# Fitting a nanobody to a MarR family regulator

The binder covers a mostly helical patch on a MarR family transcriptional regulator from Bacillota. Aromatic, aliphatic and charged side chains line the helices, and a polar loop runs alongside.

Target sequence: MSDLKFKEINLQKGQFTFLTRICENQGTNQIDLSNLLKVDKTTTTKAIQKLIEAGYIEKKRDDIDKRMWRLYPKEKALKTYTFIIEEENRNIQACINNFSEEEKKLVSKLIKKMRKNIENDWKEIKNF

Starting nanobody: EVQLVESGGGLVQAGGSLRLSCVASGITLSGRFLAWYRQPPGNERDWVATISKYGPMYADSVKGRFTVSRDNAKNTLYLQMNSLEPEDTATYYCWDSQESIWGQGTLVTVSS

Co-folded model of the target and the binder:
Amino acid sequence: MSDLKFKEINLQKGQFTFLTRICENQGTNQIDLSNLLKVDKTTTTKAIQKLIEAGYIEKKRDDIDKRMWRLYPKEKALKTYTFIIEEENRNIQACINNFSEEEKKLVSKLIKKMRKNIENDWKEIKNF
Amino acid sequence: EVQLVESGGGLVQAGGSLRLSCVASGITLSGRFLAWYRQPPGNERDWVATISKYGPMYADSVKGRFTVSRDNAKNTLYLQMNSLEPEDTATYYCWDSQESIWGQGTLVTVSS
């Protein structure tokens, strides 16, 4: 990804993850976002505040439970989201350049297996 | 292979209506993050509307006039465009976020 291009849109690379998750989970709250990303609540709050200040997202009270704040992307976020996704796809295509269709399937399968192995190890640590 | 195919564009008088369709193959549209974009002649693609499992979102310029919807049984994304203005003249594209793929586009021309 081009750091210069993202700097022009006033975001750090780490903040793009919060932006894309809010675009994909519209109406989420800070607690659920923190848990989804496995990032502490203080870091999540700071990232959300920066995104609000930069005009990417807004915070609205829930229509039913007025004590709850929900996060929504603004037009700027939705425009940026597409650009981020297309850059990620371009990077993936560069990484798998010259892979056969069978090699692409195998890589996907092996990545899923690796995730499963790590997930099991995490469960055993957490349950002790 | 994943494909998105837009249709329903054409010439329409200002104040008129059109309904665009985006038929998907190779993927199921249910629950996906999908969008409509438009590219006015000589300009960049601009966001029009998004639909996700949380419902639709619209650009301020089309809010109240355009409605995005999805028919899961037909695997089709729709854009209902009402009260069309000459500034709505553009090639309209659908986009799927998960596959990062565009359709070929359908031209909408709004005359005075």
């Amino acid at each position: 990804m081009s750091d210069l291009k993202f700097k022009e849109i006033n975001l750090q690379k780490g903040q793009f993850t919060f932006l894309t998750r809010i675009c994909e989970n519209q109406g989420t709250n800070q607690i659920d976002l923190s848990n989804l990303l496995k990032v502490d609540k203080t870091t999540t709050t700071k990232a959300i505040q920066k995104l609000i200040e930069a005009g990417y997202i807004e915070k609205k009270r829930d229509d039913i439970d007025k004590r709850m704040w929900r996060l929504y992307p603004k037009e700027k976020a939705l425009k940026t989201y597409t650009f981020i996704i297309e850059e990620e796809n371009r990077n993936i295509q560069a990484c798998i350049n010259n892979f056969s269709e069978e090699e692409k399937k195998l890589v996907s399968k092996l990545i899923k297996k690796m995730r499963k192995n790590i997930e099991n190890d995490w469960k055993e640590i957490k349950n002790f | 292979e994943v494909q998105l195919v837009e249709s329903g564009g054409g010439l329409v008088q200002a104040g008129g209506s059109l309904r665009l369709s985006c038929v998907a193959s190779g993927i199921t549209l249910s629950g996906r993050f999908l969008a409509w974009y438009r590219q006015p002649p000589g300009n960049e693609r601009d966001w029009v509307a998004t639909i996700s499992k949380y419902g639709p979102m619209y650009a301020d310029s089309v809010k109240g006039r355009f409605t995005v919807s999805r028919d899961n049984a037909k695997n089709t994304l729709y854009l209902q465009m009402n009260s069309l203005e000459p500034e709505d003249t553009a090639t309209y594209y659908c986009w799927d976020s998960q596959e990062s793929i565009w359709g070929q586009g359908t031209l909408v021309t709004v005359s005075s």

Numbering is sequential along each chain and follows no antibody scheme. Every structure and binding effect here is predicted by computation, not measured at the bench. All mutations are in the binder, and each mutant is compared with the baseline, the best design so far.

Initially, the binder's CDR1 and CDR3 meet at target Tyr81, while CDR2 reaches the loop at Asn25 and Gln26. The framework also takes part: Tyr37 hydrogen-bonds to target Thr82, Asp46 forms a salt bridge with Lys79, and Trp47 lies against Glu75, Leu78 and Lys79.

## 1. Trp95 to Leu

This CDR3 mutation is predicted to diminish binding. Tryptophan spans target Tyr81, Thr82 and Ile85, whereas leucine misses Thr82. Binder Ser100 and Trp102 also lose contacts, suggesting that the broad ring helps seat its neighbors against the helix.

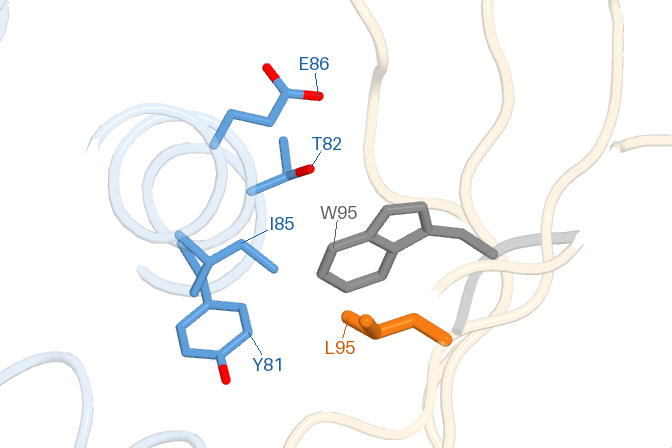
Trp95 to Leu, with the old side chain gray, the new one orange, and target Tyr81, Thr82, Ile85 and Glu86 blue. Only one of the repeated predictions is pictured each time, with dashes for its possible hydrogen bonds; a bond that most other predictions lack is treated as absent in the text.

## 2. Tyr54 to Phe

Removing this CDR2 hydroxyl is predicted to be neutral. Either ring rests on target Asn25 and Gln26, so the hydroxyl seems dispensable here. The baseline keeps tyrosine.

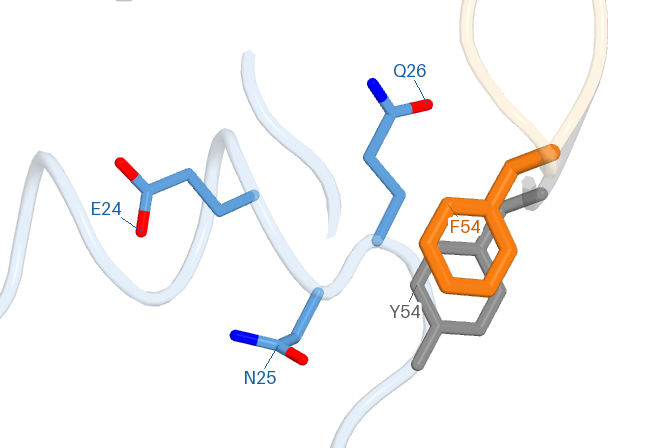
Tyr54 to Phe beside target Glu24, Asn25 and Gln26.

## 3. Ser97 to Val

Valine at this CDR3 position is predicted to be strongly deleterious. Serine sits against target Tyr81, but the mutant has no reliable docked arrangement. Crowding by the branched side chain is possible, though there are no contacts to confirm it.

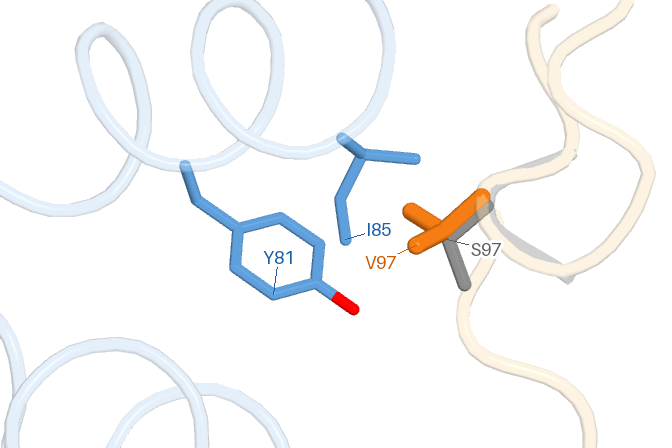
Ser97 to Val, overlaid on the baseline pose, near target Tyr81 and Ile85.

## 4. Phe33 to Leu

This CDR1 mutant is predicted to bind worse. Phenylalanine touches target Cys23 and Tyr81, while leucine meets Asn25 and Gln26 instead. The binder shifts, and its Tyr37 loses the hydrogen bond to Thr82. The flat, nonpolar ring may hold the binder in register.

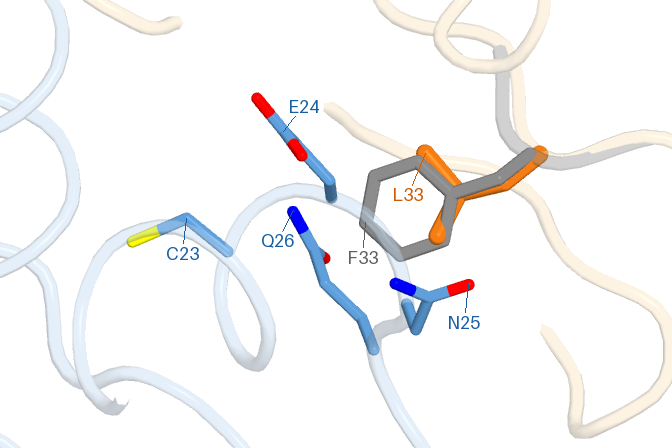
Phe33 to Leu near target Cys23, Glu24, Asn25 and Gln26, with the old binder overlaid on the new pose.

## 5. Ser97 to Tyr

A tyrosine here is predicted to diminish binding. It retains contact with target Tyr81 and reaches Glu24, but the binder moves and its Phe33 leaves Tyr81. A new salt bridge from binder Arg45 to Glu86 apparently cannot compensate.

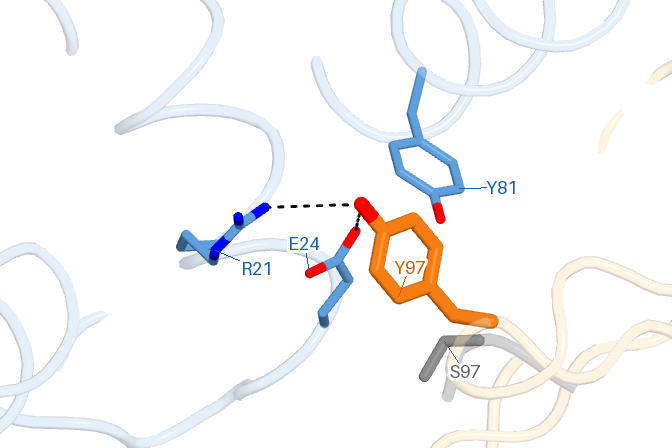
Ser97 to Tyr near target Arg21, Glu24 and Tyr81, with the old binder overlaid on the new pose.

## 6. Phe33 to His

Histidine is predicted to be deleterious. Its polar ring hydrogen-bonds to the target backbone at Cys23 and Glu24 but gives up Tyr81. As with leucine, the pose changes and binder Tyr37 loses its bond to Thr82. New hydrogen bonds may not repay lost packing.

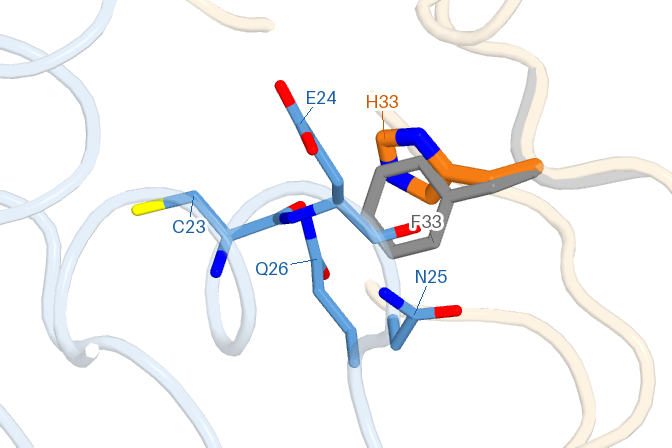
Phe33 to His near target Cys23, Glu24, Asn25 and Gln26, with the old binder overlaid on the new pose.

## 7. Ser52 to Asp and Tyr54 to Arg

These CDR2 mutations together are predicted to diminish binding. Serine only grazes target Gln26, and aspartate does little more, bringing a negative charge near Glu24. Arginine merely brushes Gln26 and Gly27, losing tyrosine's packing on the loop. Either change could be responsible.

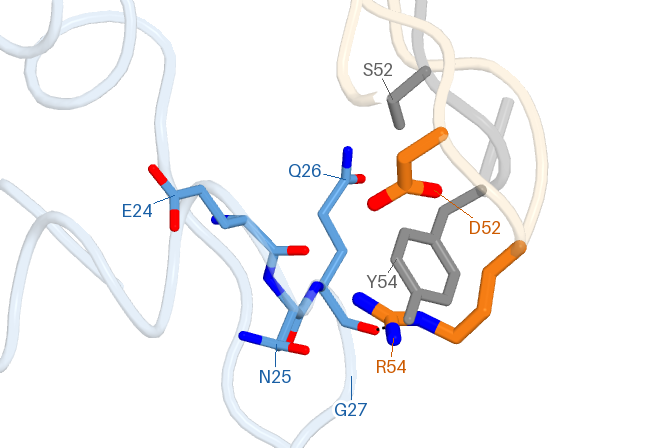
Ser52 to Asp and Tyr54 to Arg beside target Glu24, Asn25, Gln26 and Gly27.

## 8. Ser97 to Met

The methionine mutant is predicted to bind far worse. No dependable pose emerges to replace the one with serine against target Tyr81. A small polar residue seems to suit this spot, although size alone cannot explain why the larger tyrosine does less harm.

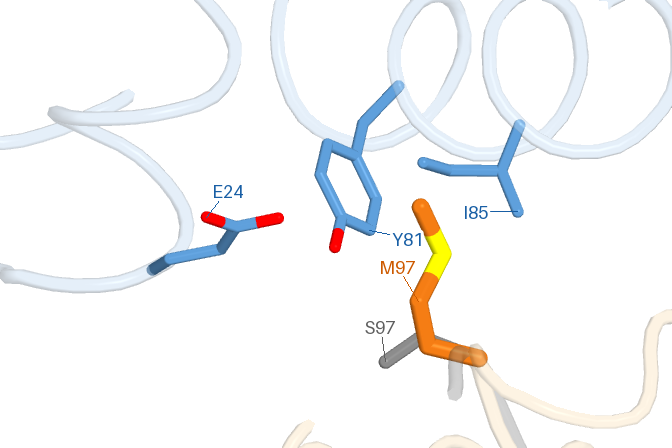
Ser97 to Met, overlaid on the baseline pose, near target Glu24, Tyr81 and Ile85.

## 9. Trp95 to Tyr and Ser97 to Pro

This CDR3 pair is predicted to be deleterious. Tyrosine keeps only target Ile85 from tryptophan's footprint, and proline touches Glu24 in place of Tyr81. In the shifted pose, binder Phe33 also leaves Tyr81. That collective loss may explain the result, but neither mutation can be singled out.

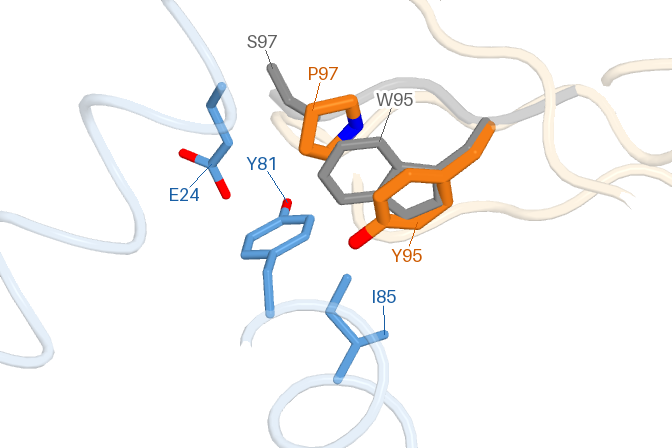
Trp95 to Tyr and Ser97 to Pro near target Glu24, Tyr81 and Ile85, with the old binder overlaid on the new pose.

## 10. Phe33 to Leu and Ser97 to Leu

With both leucines, the binder is predicted to bind worse. Leu97 contacts target Tyr81 and hydrogen-bonds to it through the binder backbone, but Leu33 trades Cys23 and Tyr81 for Glu24 and Gln26. The pose moves, separating binder Met57 from Leu78. Leu33 is unfavorable alone, and Leu97 does not rescue it.

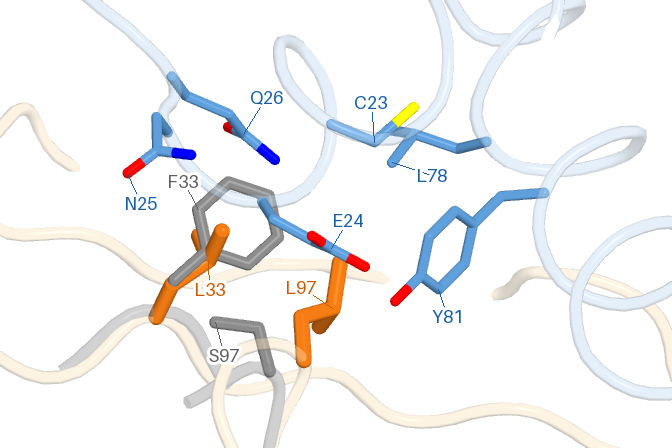
Phe33 to Leu and Ser97 to Leu near target Cys23, Glu24, Gln26 and Tyr81, with the old binder overlaid on the new pose.

## 11. Ala59 to Ser

This CDR2 mutation is predicted to leave binding about the same. Both residues only skim target Glu75, so the added hydroxyl seems to have little to do. Alanine stays.

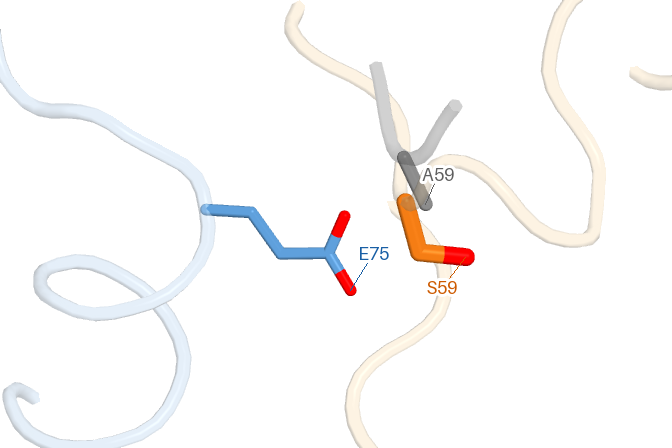
Ala59 to Ser beside target Glu75.

## 12. Tyr54 to Ile and Ser97 to Asp

The combination is predicted to diminish binding sharply. It replaces a ring on target Asn25 and Gln26 with a branched chain, and introduces charge at the position facing Tyr81. Without a trustworthy pose, the cause remains open.

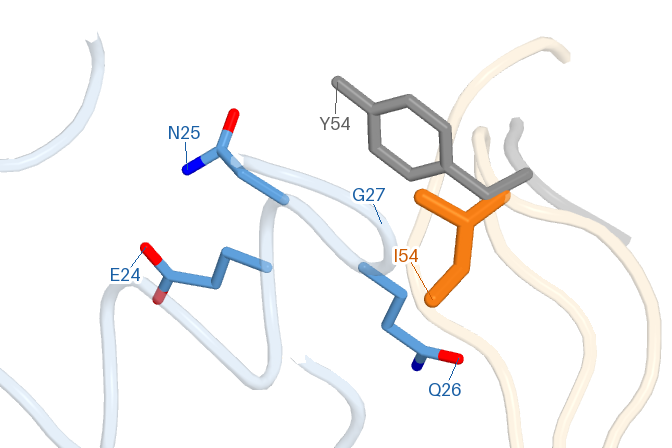
Tyr54 to Ile, overlaid on the baseline pose, near target Glu24, Asn25, Gln26 and Gly27.

## 13. Phe33 to Leu and Ser52 to His

This mutant is predicted to bind far worse. It lacks the ring against target Cys23 and Tyr81, adds bulk near Gln26, and finds no convincing pose. Since Leu33 alone is less damaging, histidine probably adds to the harm in this setting.

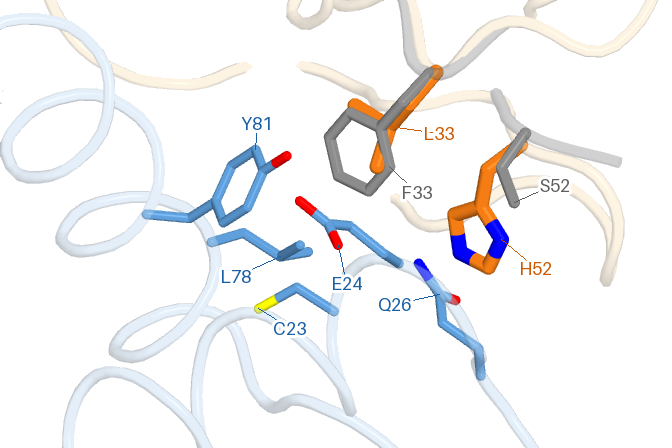
Phe33 to Leu and Ser52 to His, overlaid on the baseline pose, near target Cys23, Glu24, Gln26 and Tyr81.

## 14. Met57 to Val and Ala59 to Pro

These CDR2 changes are predicted to be strongly deleterious. In the baseline, methionine reaches target Leu78 and alanine sits at the edge of Glu75. Valine is shorter and proline restricts the backbone, but the mutant's placement is too uncertain to show which matters.

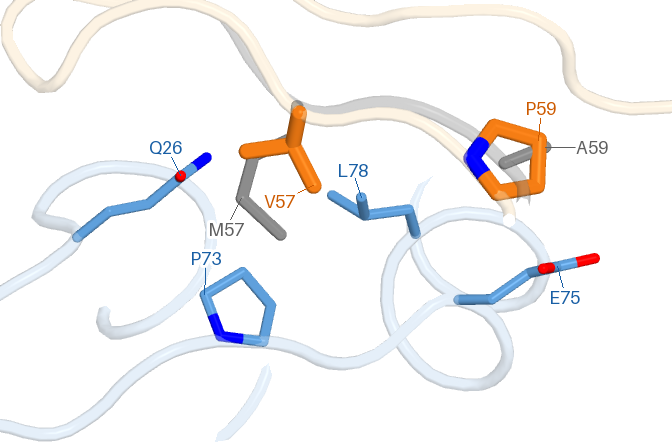
Met57 to Val and Ala59 to Pro, overlaid on the baseline pose, near target Gln26, Pro73, Glu75 and Leu78.

## 15. Ser52 to Asn

Asparagine is predicted to boost binding. Where serine hardly reaches target Gln26, the amide hydrogen-bonds to that residue and to the backbone of Cys23 and Glu24. Binder Gly55 adds a backbone bond to Gln26, and Tyr54 gains contact with Glu24. An uncharged group that both donates and accepts hydrogen bonds seems well matched to this loop. This mutant becomes the baseline.

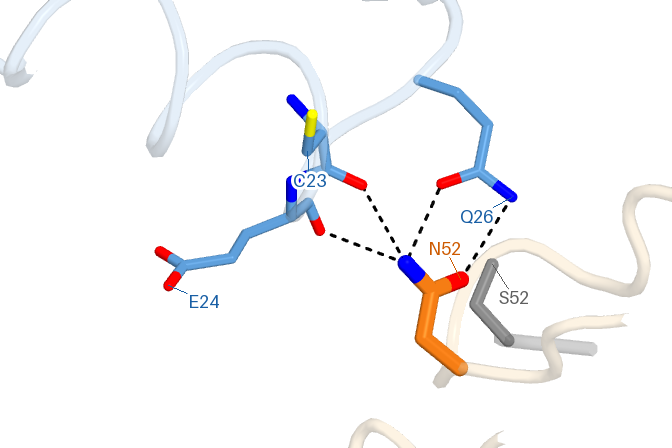
Ser52 to Asn beside target Cys23, Glu24 and Gln26.

## 16. Phe33 to Trp and Ser100 to Thr

Added to the new baseline, this pair is predicted to diminish binding greatly. Tryptophan keeps target Glu24 but loses Cys23 and Tyr81, while CDR3 position 100 exchanges contact with Asn89 for a hydrogen bond to Arg115. The binder shifts, breaking its bonds from Asn52 to Cys23 and Gln26 and from Tyr37 to Thr82. The larger ring may fit poorly, though threonine could also contribute.

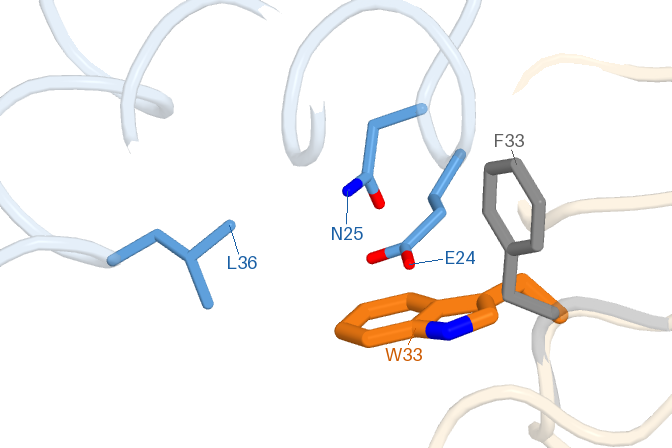
Phe33 to Trp near target Glu24, Asn25 and Leu36, with the old binder overlaid on the new pose.

## 17. Lys53 to Arg and Tyr54 to Arg

Together these CDR2 arginines are predicted to be beneficial. Lys53 only grazes target Asn25, and Arg53 makes no lasting contact. Arg54 gives up tyrosine's contact with Glu24 and hydrogen bond to Asn25, but lies along Asn25 and Gln26 and bonds to the Gln26 backbone.

Arg54 engages the loop more fully here than in mutant 7, perhaps because Asn52 steadies CDR2. Neither arginine is tested alone, so the credit stays with the pair, and both are carried forward.

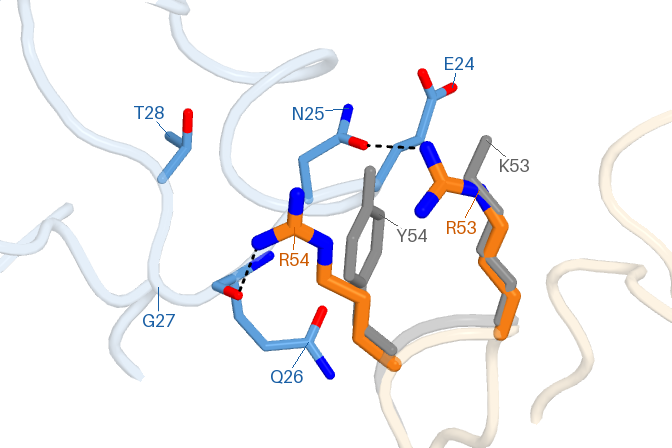
Lys53 to Arg and Tyr54 to Arg beside target Glu24, Asn25, Gln26, Gly27 and Thr28.

## What this target wants from a binder

The best design combines Ser52 to Asn, Lys53 to Arg and Tyr54 to Arg. It has a confidently modelled interface and is predicted to bind far better than the starting nanobody.

Final sequence: EVQLVESGGGLVQAGGSLRLSCVASGITLSGRFLAWYRQPPGNERDWVATINRRGPMYADSVKGRFTVSRDNAKNTLYLQMNSLEPEDTATYYCWDSQESIWGQGTLVTVSS

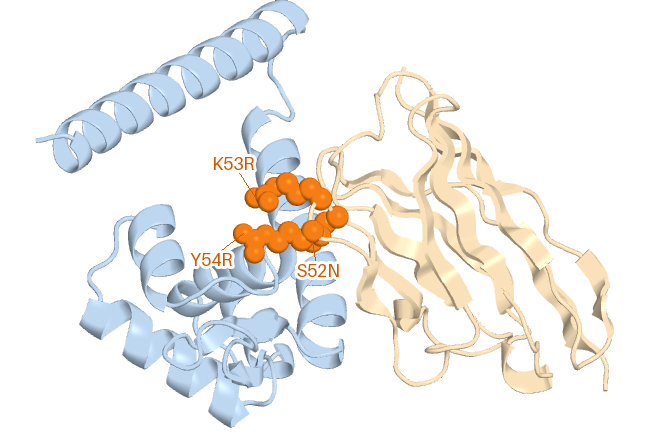
The final complex, with the target pale blue, the binder pale orange and the mutated side chains as orange spheres.

Around target Tyr81, the predictions favor the binder's original side chains: Phe33 bridging to Cys23, broad Trp95 covering Tyr81, Thr82 and Ile85, and small Ser97, which hydrogen-bonds to Tyr81 in the final model. Binder Tyr37, Asp46 and Trp47 also contact the helical face, though none is tested by mutation. Met57 reaches target Leu78 and is changed only as part of an unfavorable pair.

At the target's Cys23 to Gln26 stretch, the predictions favor hydrogen bonding, supplied by binder Asn52 and by Arg54 introduced together with Arg53. Binder position 59 tolerates alanine or serine.

The predictions argue against replacing Phe33, shrinking Trp95 or enlarging Ser97, and against new contacts that come at the cost of the binder's seat on target Tyr81 and Thr82.